# Fitting a helical minibinder to Gem-associated protein 7

Let's begin with an arginine. It stands on a target helix among leucines and aromatic rings, offering a binder both a charged tip and a long, greasy stem. Nearby, a strand offers backbone hydrogen bonds. This is our site on Gem-associated protein 7 from Mucorales, and we approach it with an 86-residue minibinder.

Here is the target: MSDAEEKLRDRYLQLWLSTIKESPTATFQLHGGITVQGKLRATDSENNRFRVDRLESPMGTYDRAVIRGTDINVIEWDV

And here is the starting binder: SIELEEKIKKALSMSVEELIELADKLAEEVEKLKSKENKKRAEYILGIIAFSIIMLKKEKNEEIKRKWKKNIKKAMKKLLEIIEND

Computed backbone of the complex, before any changes:
């Protein structure tokens, strides 16, 4: 692992530590053209699952949801 | 920096390895920031970039890779804006 790649991994981990604290709103572009939004809380080490609070979807609002990583095309944040 | 701006313009054509190196160069500039508020915002954006590169690395679909690269480029442009306005 290169020095730059190790630093990248550290910044990735720091994001998730900060994400728990900040609970940022993220937009998930899913397969089939569906877009959902929610407060991003956590992911697992392989990004197979994303825990999201107050998920807003075309089918309703869910207080707590888990989005499967395999359903996600791309995730967008406000930067 | 004009060099960093030119590299960010080409982000869509960069490999994962090139994007990692560009992110590291941007991180070096973030270390130099004087404003605490700007540094906090910049570190958050660096995290978004890092996450996006990790997701890009896993992705096999070329259309979706391009969407991740667009997100990375957008975040890098914002980061450079913060660096230049510090």
């Amino acid at each position: 692992m290169s020095d730059a790649e190790e630093k990248l991994r550290d910044r990735y981990l720091q994001l998730w530590l900060s994400t728990i604290k900040e609970s940022p709103t993220a937009t998930f572009q899913l397969h089939g053209g569906i877009t959902v939004q929610g407060k991003l809380r956590a992911t697992d080490s392989e990004n197979n699952r994303f825990r999201v609070d107050r998920l807003e979807s075309p089918m309703g609002t869910y207080d707590r949801a888990v989005i499967r990583g395999t359903d996600i095309n791309v995730i967008e944040w406000d930067v | 920096s004009i060099e960093l701006e030119e590299k960010i313009k080409k982000a869509l054509s960069m490999s994962v390895e090139e994007l990692i190196e560009l992110a590291d160069k941007l991180a070096e500039e973030v270390e130099k920031l004087k404003s605490k508020e700007n540094k906090k915002r910049a570190e958050y954006i660096l995290g978004i970039i890092a996450f996006s590169i990790i997701m890009l690395k896993k992705e096999k679909n070329e259309e979706i890779k391009r969407k991740w690269k667009k997100n990375i480029k957008k975040a890098m442009k914002k980061l450079l804006e913060i660096i230049e306005n510090d």

Every structure and outcome here comes from comparing computed models, with nothing measured.

## Candidate 1: A50→Y

Binder A50, on helix 3, rests against target L8, R11 and Y12. What happens with a much larger side chain?

In silico, affinity improves over the starting design. Tyrosine keeps those neighbors and reaches target L15, while binder Y44 shifts toward target T19 and E22. The ring probably covers more of the helix's hydrophobic face. This becomes the current lead.

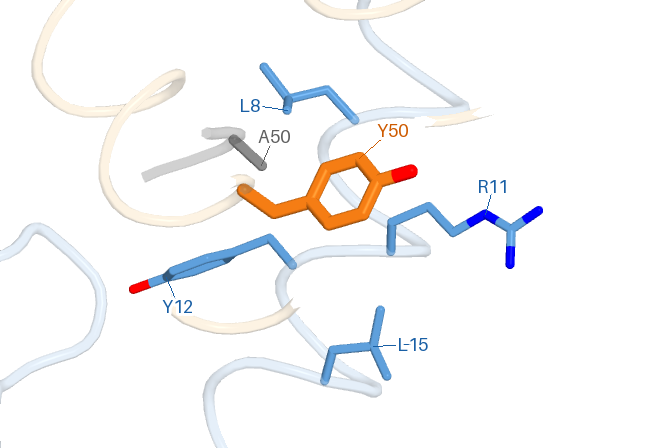
A50→Y, with the old side chain in gray, the new one in orange, and target L8, R11, Y12 and L15 in blue. The close-ups each come from a single predicted structure, whose polar contacts are dashed; the text counts only contacts that most of the models share.

## Candidate 2: Y44→L

Binder Y44, also on helix 3, touches target T19, E22 and P24 and hydrogen-bonds to the T19 backbone.

Here's what leucine does: it sharply lowers predicted affinity. It meets target T19, E22 and V79, but loses P24 and cannot make the hydrogen bond. In this particular binder, that bond may help hold the pose. We keep the current lead.

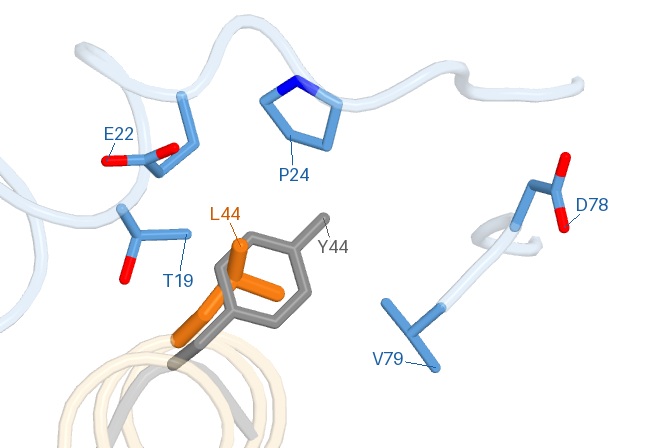
Y44→L beside target T19, E22, P24 and V79.

## Candidate 3: G47→L + Y50→D + W68→I

On helix 3, binder G47 grazes target L15, W16 and T19, while binder Y50 covers target L8, R11, Y12 and L15. Binder W68, on helix 4, hydrogen-bonds to the backbone of target N73 and lies over V74 and I75.

Honestly, the prediction looks like a big step backward. The leucine meets target Y12, L15 and W16, and the aspartate pairs with R11, but the isoleucine only skims N73. Losing the tryptophan's hold and putting charge on a greasy surface are both plausible costs.

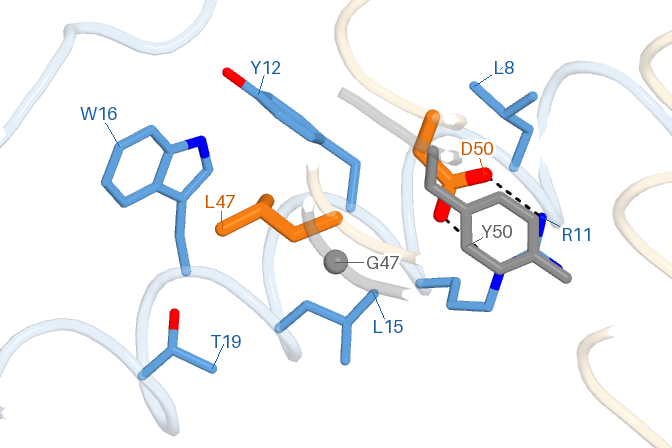
Y50→D and G47→L among target L8, R11, Y12, L15 and W16.

## Candidate 4: A23→F + A27→G + N71→E

On binder helix 2, A23 has no stable partner and A27 just brushes target R11. On helix 4, binder N71 hydrogen-bonds to the backbone of target I75.

Predicted binding after these replacements: improved, tentatively. Phenylalanine reaches target L8 and Y12, while glycine hardly engages. Glutamate bonds to the backbone of target W77, despite the like charge of E76 nearby. New hydrophobic coverage or the shifted strand contact could explain the gain, but we can't separate them. All three pass into the current lead.

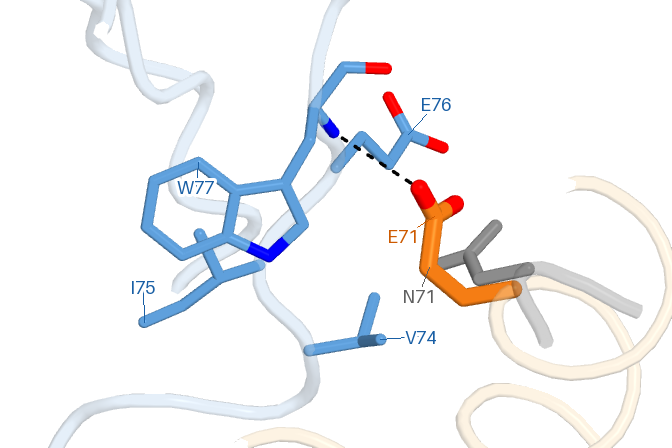
N71→E along target V74, I75, E76 and W77.

## Candidate 5: I20→L + F51→V + K57→R

Binder I20, on helix 2, touches target A4 and L8. On helix 3, binder F51 nestles among target W16, N47, F50, I75 and W77, and binder K57 forms a salt bridge with target E5.

Computed affinity falls far below the current lead's. Valine retains only target W16, leucine scarcely reaches L8, and arginine finds no lasting partner. I suspect the emptied aromatic pocket, although all three positions lose contact.

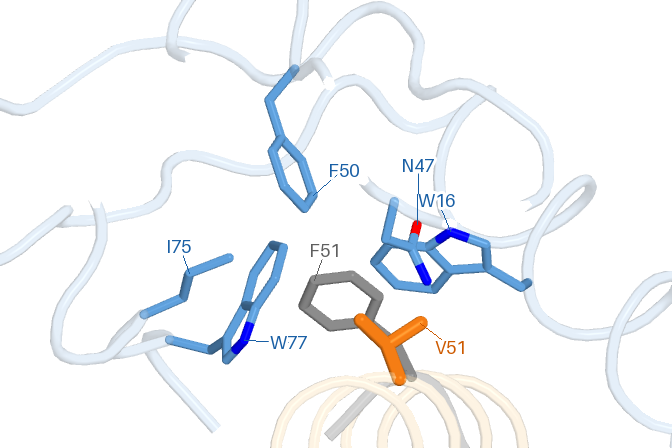
F51→V facing target W16, N47, F50, I75 and W77.

## Candidate 6: E37→K + E43→D + Y50→A

These all sit on binder helix 3. E37 has no regular partner, E43 touches target L15, and binder Y50 now spans target L8, Y12, L13 and W16.

What does this set do? It leaves predicted affinity about the same, so the current lead stays. Lysine remains unengaged, aspartate pairs with target R11, and alanine contacts L8, R11 and Y12. Binder F23 shifts toward target K7 and R11. The tyrosine seems dispensable here, perhaps because these new contacts compensate.

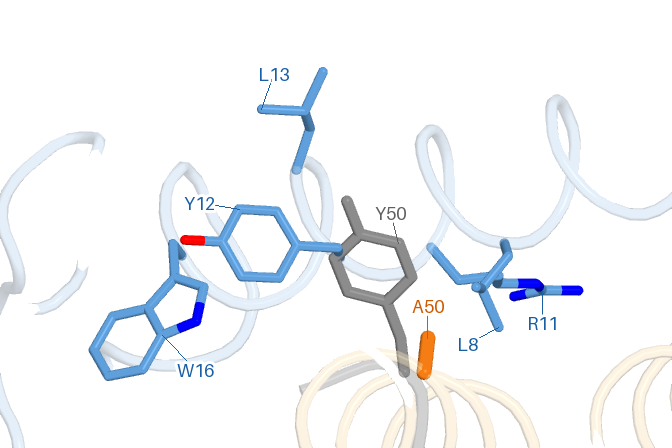
Y50→A against target L8, R11, Y12, L13 and W16.

## Candidate 7: E17→D + F23→A + I48→K

On helix 2, binder E17 skims target A4, and binder F23 leans on target L8 and Y12. Binder I48, on helix 3, touches target T19 and W77.

Frankly, this looks like a large loss in the model. Neither helix 2 replacement holds a contact, and lysine lands among target W16, W77 and V79. Removing a ring and placing a charge in hydrophobic company could each be responsible.

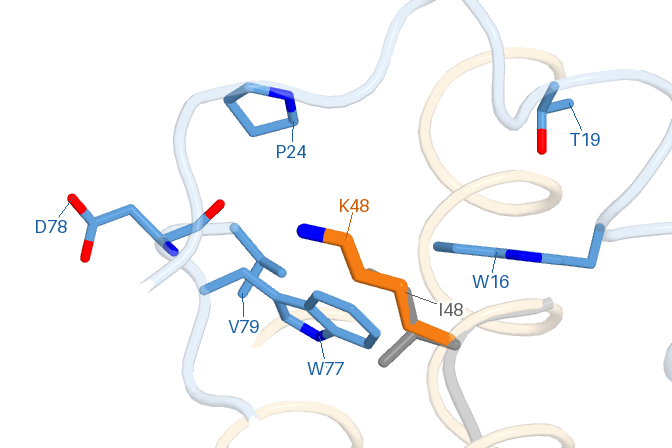
I48→K near target W16, T19, W77 and V79.

## Candidate 8: Y44→L + Y50→A

Binder Y44 touches target T19 and E22 and bonds to the T19 backbone. Binder Y50 lies across target L8, Y12, L13 and W16.

Modelled binding with both tyrosines replaced: better, tentatively, and this becomes the current lead. Leucine touches target S23, alanine sits against L8 and R11, and binder F23 trades target Y12 for K7 and R11.

Remember that Y44→L fared badly in candidate 2, with tyrosine at binder position 50 and before candidate 4's replacements. Perhaps removing both rings lets the helices settle differently. A replacement's value can depend on its neighbors.

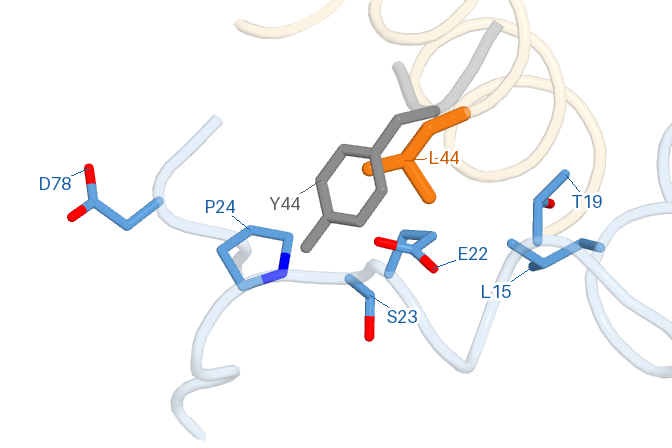
Y44→L near target T19, E22, S23 and P24.

## Candidate 9: E71→H

Binder E71 bonds to the backbone of target W77 while sitting against the negatively charged E76.

In silico, affinity declines steeply relative to the current lead. Histidine touches target V74 and E76 and bonds to the I75 backbone instead. Binder K74 also loses its bond to the backbone of target W77. Holding that part of the strand seems to matter more than relieving charge repulsion.

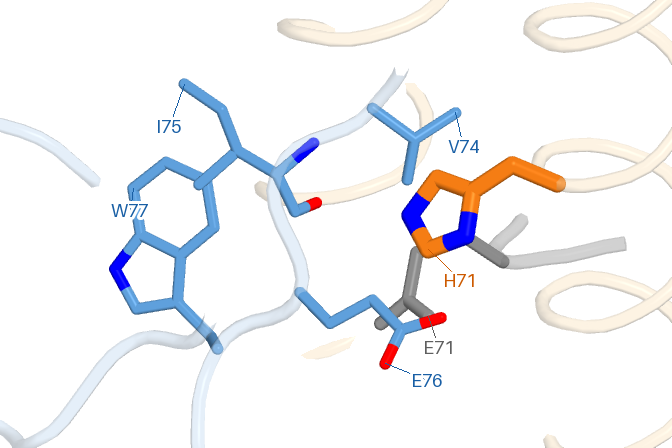
E71→H alongside target V74, I75, E76 and W77.

## Candidate 10: D24→A + L46→A

Binder D24, on helix 2, touches target A4 and forms a salt bridge with K7. Binder L46, on helix 3, leans against target R11.

Here's what trimming both does: it keeps expected affinity roughly unchanged. The alanines still reach target A4 and R11. The salt bridge goes, while binder G27 gains a backbone hydrogen bond with target R11. That bridge may be worth little, or its loss may be offset. We carry neither replacement forward.

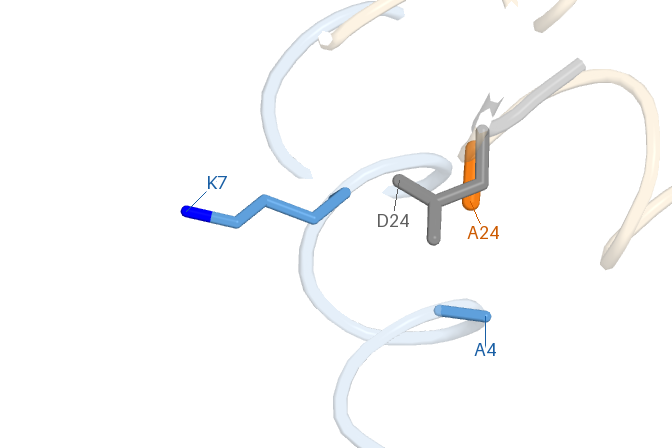
D24→A next to target A4 and K7.

## Candidate 11: L44→N + K58→Y + W68→F

Binder L44 touches target S23. Binder K58, on helix 3, hydrogen-bonds to a target loop, at N47 and the E46 backbone. Binder W68 holds the target strand from N73 to I75.

Honestly, this is a major predicted setback. The binder can't be placed reliably, so we have no new contacts to interpret. Phenylalanine lacks tryptophan's hydrogen-bond donor and tyrosine lacks lysine's charge, but blaming either is conjecture.

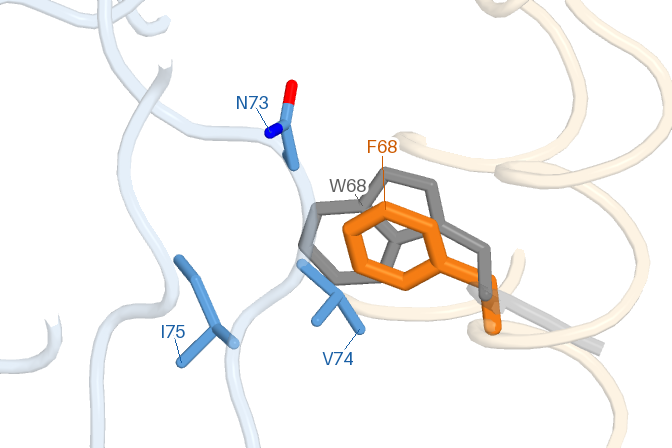
W68→F with target N73, V74 and I75.

## Candidate 12: S1→N + F51→I + E71→K

Binder S1, at the chain's tip, has no stable contact. Binder F51 sits among target Y12, L15, W16, F50 and I75, and binder E71 bonds to the backbone of target W77.

Computed binding after these changes: greatly reduced, tentatively. Again the pose is too uncertain to read. Isoleucine may underfill the pocket, or lysine may disturb the strand contact, however attractive it looks opposite target E76.

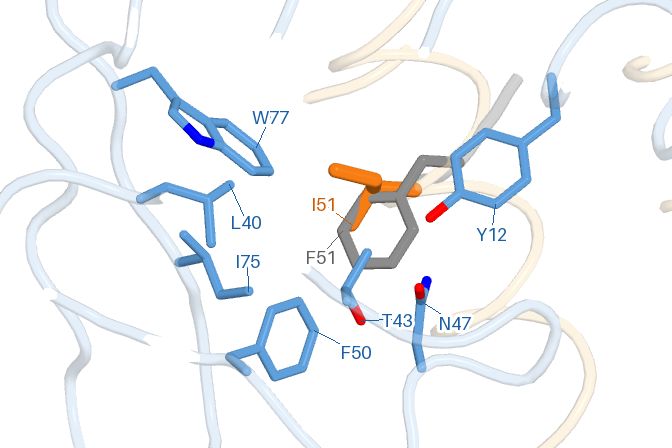
F51→I with target Y12, F50, I75 and W77.

## Candidate 13: M55→R

Binder M55, on helix 3, rests against N47 in the target loop.

The variant's modelled affinity declines relative to the current lead. Arginine hydrogen-bonds to target N47, but binder K58 loses its bonds to target N47 and the E46 backbone. The newcomer probably displaces or repels the lysine, so a new bond costs us existing ones.

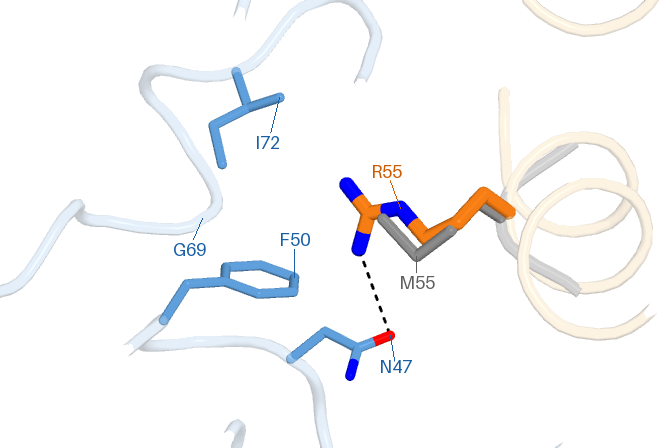
M55→R near target N47, F50, G69 and I72.

## Candidate 14: E43→N

Binder E43 now forms a salt bridge with target R11, our opening arginine.

And what does asparagine do? It leaves predicted affinity about level. The amide hydrogen-bonds to the same arginine, suggesting that a neutral partner serves as well as a charged one. The current lead keeps its glutamate.

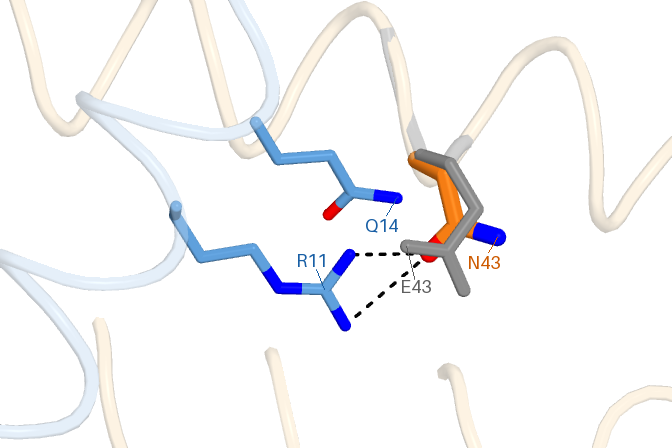
E43→N beside target R11 and Q14.

## Candidate 15: F23→Y + K67→V

Binder F23 covers target K7, L8 and R11. Binder K67, on helix 4, hydrogen-bonds to target Q29 and touches V74.

Frankly, the model makes this a long step backward. Tyrosine loses target K7, valine loses Q29, and binder K74 lets go of the backbone of target W77. The added hydroxyl may fit poorly, or helix 4 may be loosened; this pair can't tell us which.

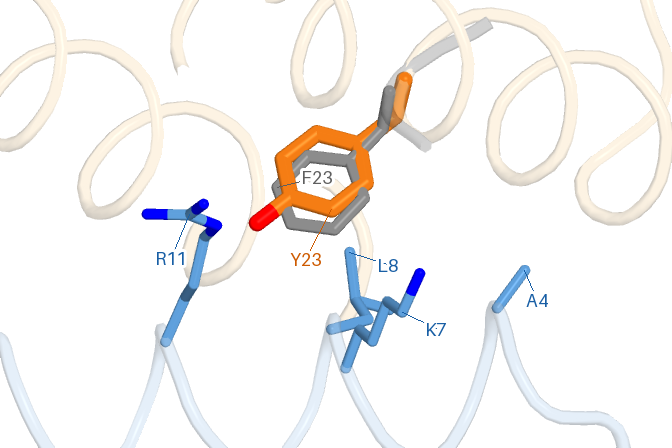
F23→Y against target A4, K7, L8 and R11.

## Candidate 16: E43→Y + G47→D

Binder E43 pairs with target R11, while binder G47, a turn along the helix, only brushes target R11 and L15.

Expected binding afterward: essentially unchanged, tentatively. Tyrosine lies against target R11, and aspartate takes over the salt bridge, also touching target Q14 and L15 and hydrogen-bonding to T19. The cost of stripping water from the aspartate may cancel those gains. The current lead stands.

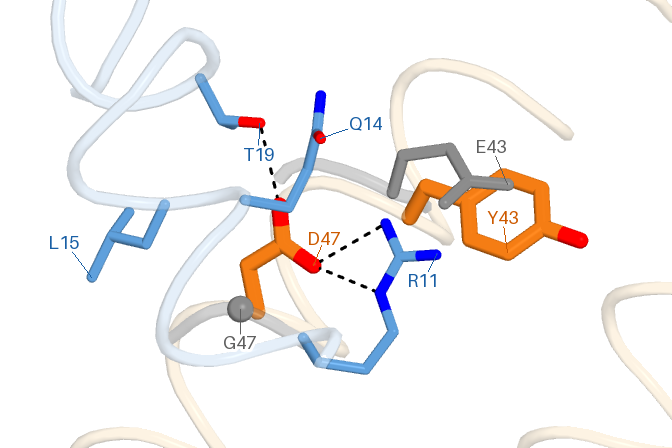
G47→D and E43→Y facing target R11, Q14, L15 and T19.

## Candidate 17: E43→R + I54→P

We start again from binder E43's salt bridge to target R11. Farther along helix 3, binder I54 sits against target L8 and Y12.

In silico, affinity drops far below the current lead's. Arginine merely grazes target L15 and T19, and proline keeps only Y12. Binder D24 leaves target A4 and K7 for R11. Proline likely distorts the helix, and the reversed charge may add repulsion.

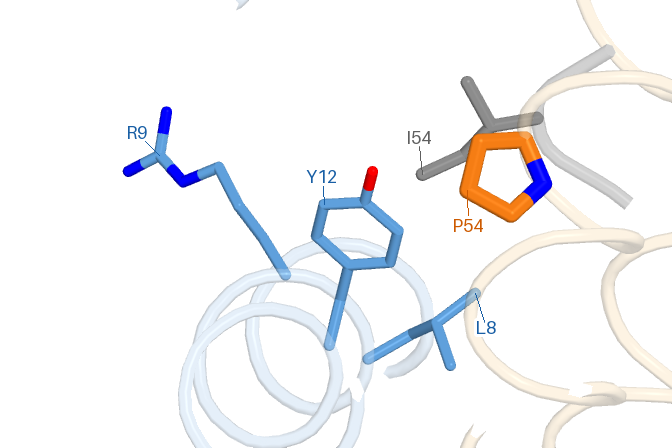
I54→P beside target L8, R9 and Y12.

## What this target wants

The best design is candidate 8, which carries A23→F + A27→G + Y44→L + N71→E, with position 50 back at alanine. It is predicted to bind far better than the start, through a confidently modelled interface.

Here is its sequence: SIELEEKIKKALSMSVEELIELFDKLGEEVEKLKSKENKKRAELILGIIAFSIIMLKKEKNEEIKRKWKKEIKKAMKKLLEIIEND

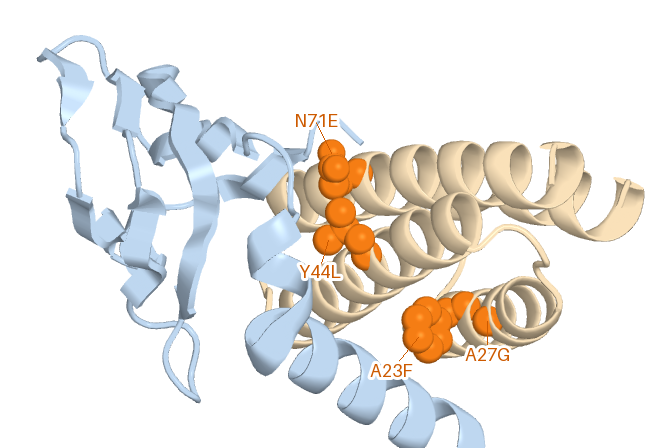
The final complex, with the target in pale blue, the binder in pale orange, and side chains that differ from the start as orange spheres.

Along the target helix, the predictions favor hydrophobic side chains: binder I20, F23, I53 and I54 gather around target L8. Binder F51 fills the space between target helix and strands, with binder I48 nearby against target W77. Leucine at binder position 44 is favored only in the later setting, which includes alanine at 50.

Along the target strand and loop, they favor hydrogen bonds. Binder W68 holds the backbone of target N73, binder E71 and K74 hold that of target W77, and binder K58 holds target E46 and N47. Target R11 appears accommodating, since binder position 43 can serve it with an acid or an amide.

The predictions discourage histidine at binder position 71 and arginine at 55, each tested alone. With less certainty, because the replacements came in groups, they also argue against shrinking binder F23, F51 or W68, putting a charge at 48, or placing proline in helix 3.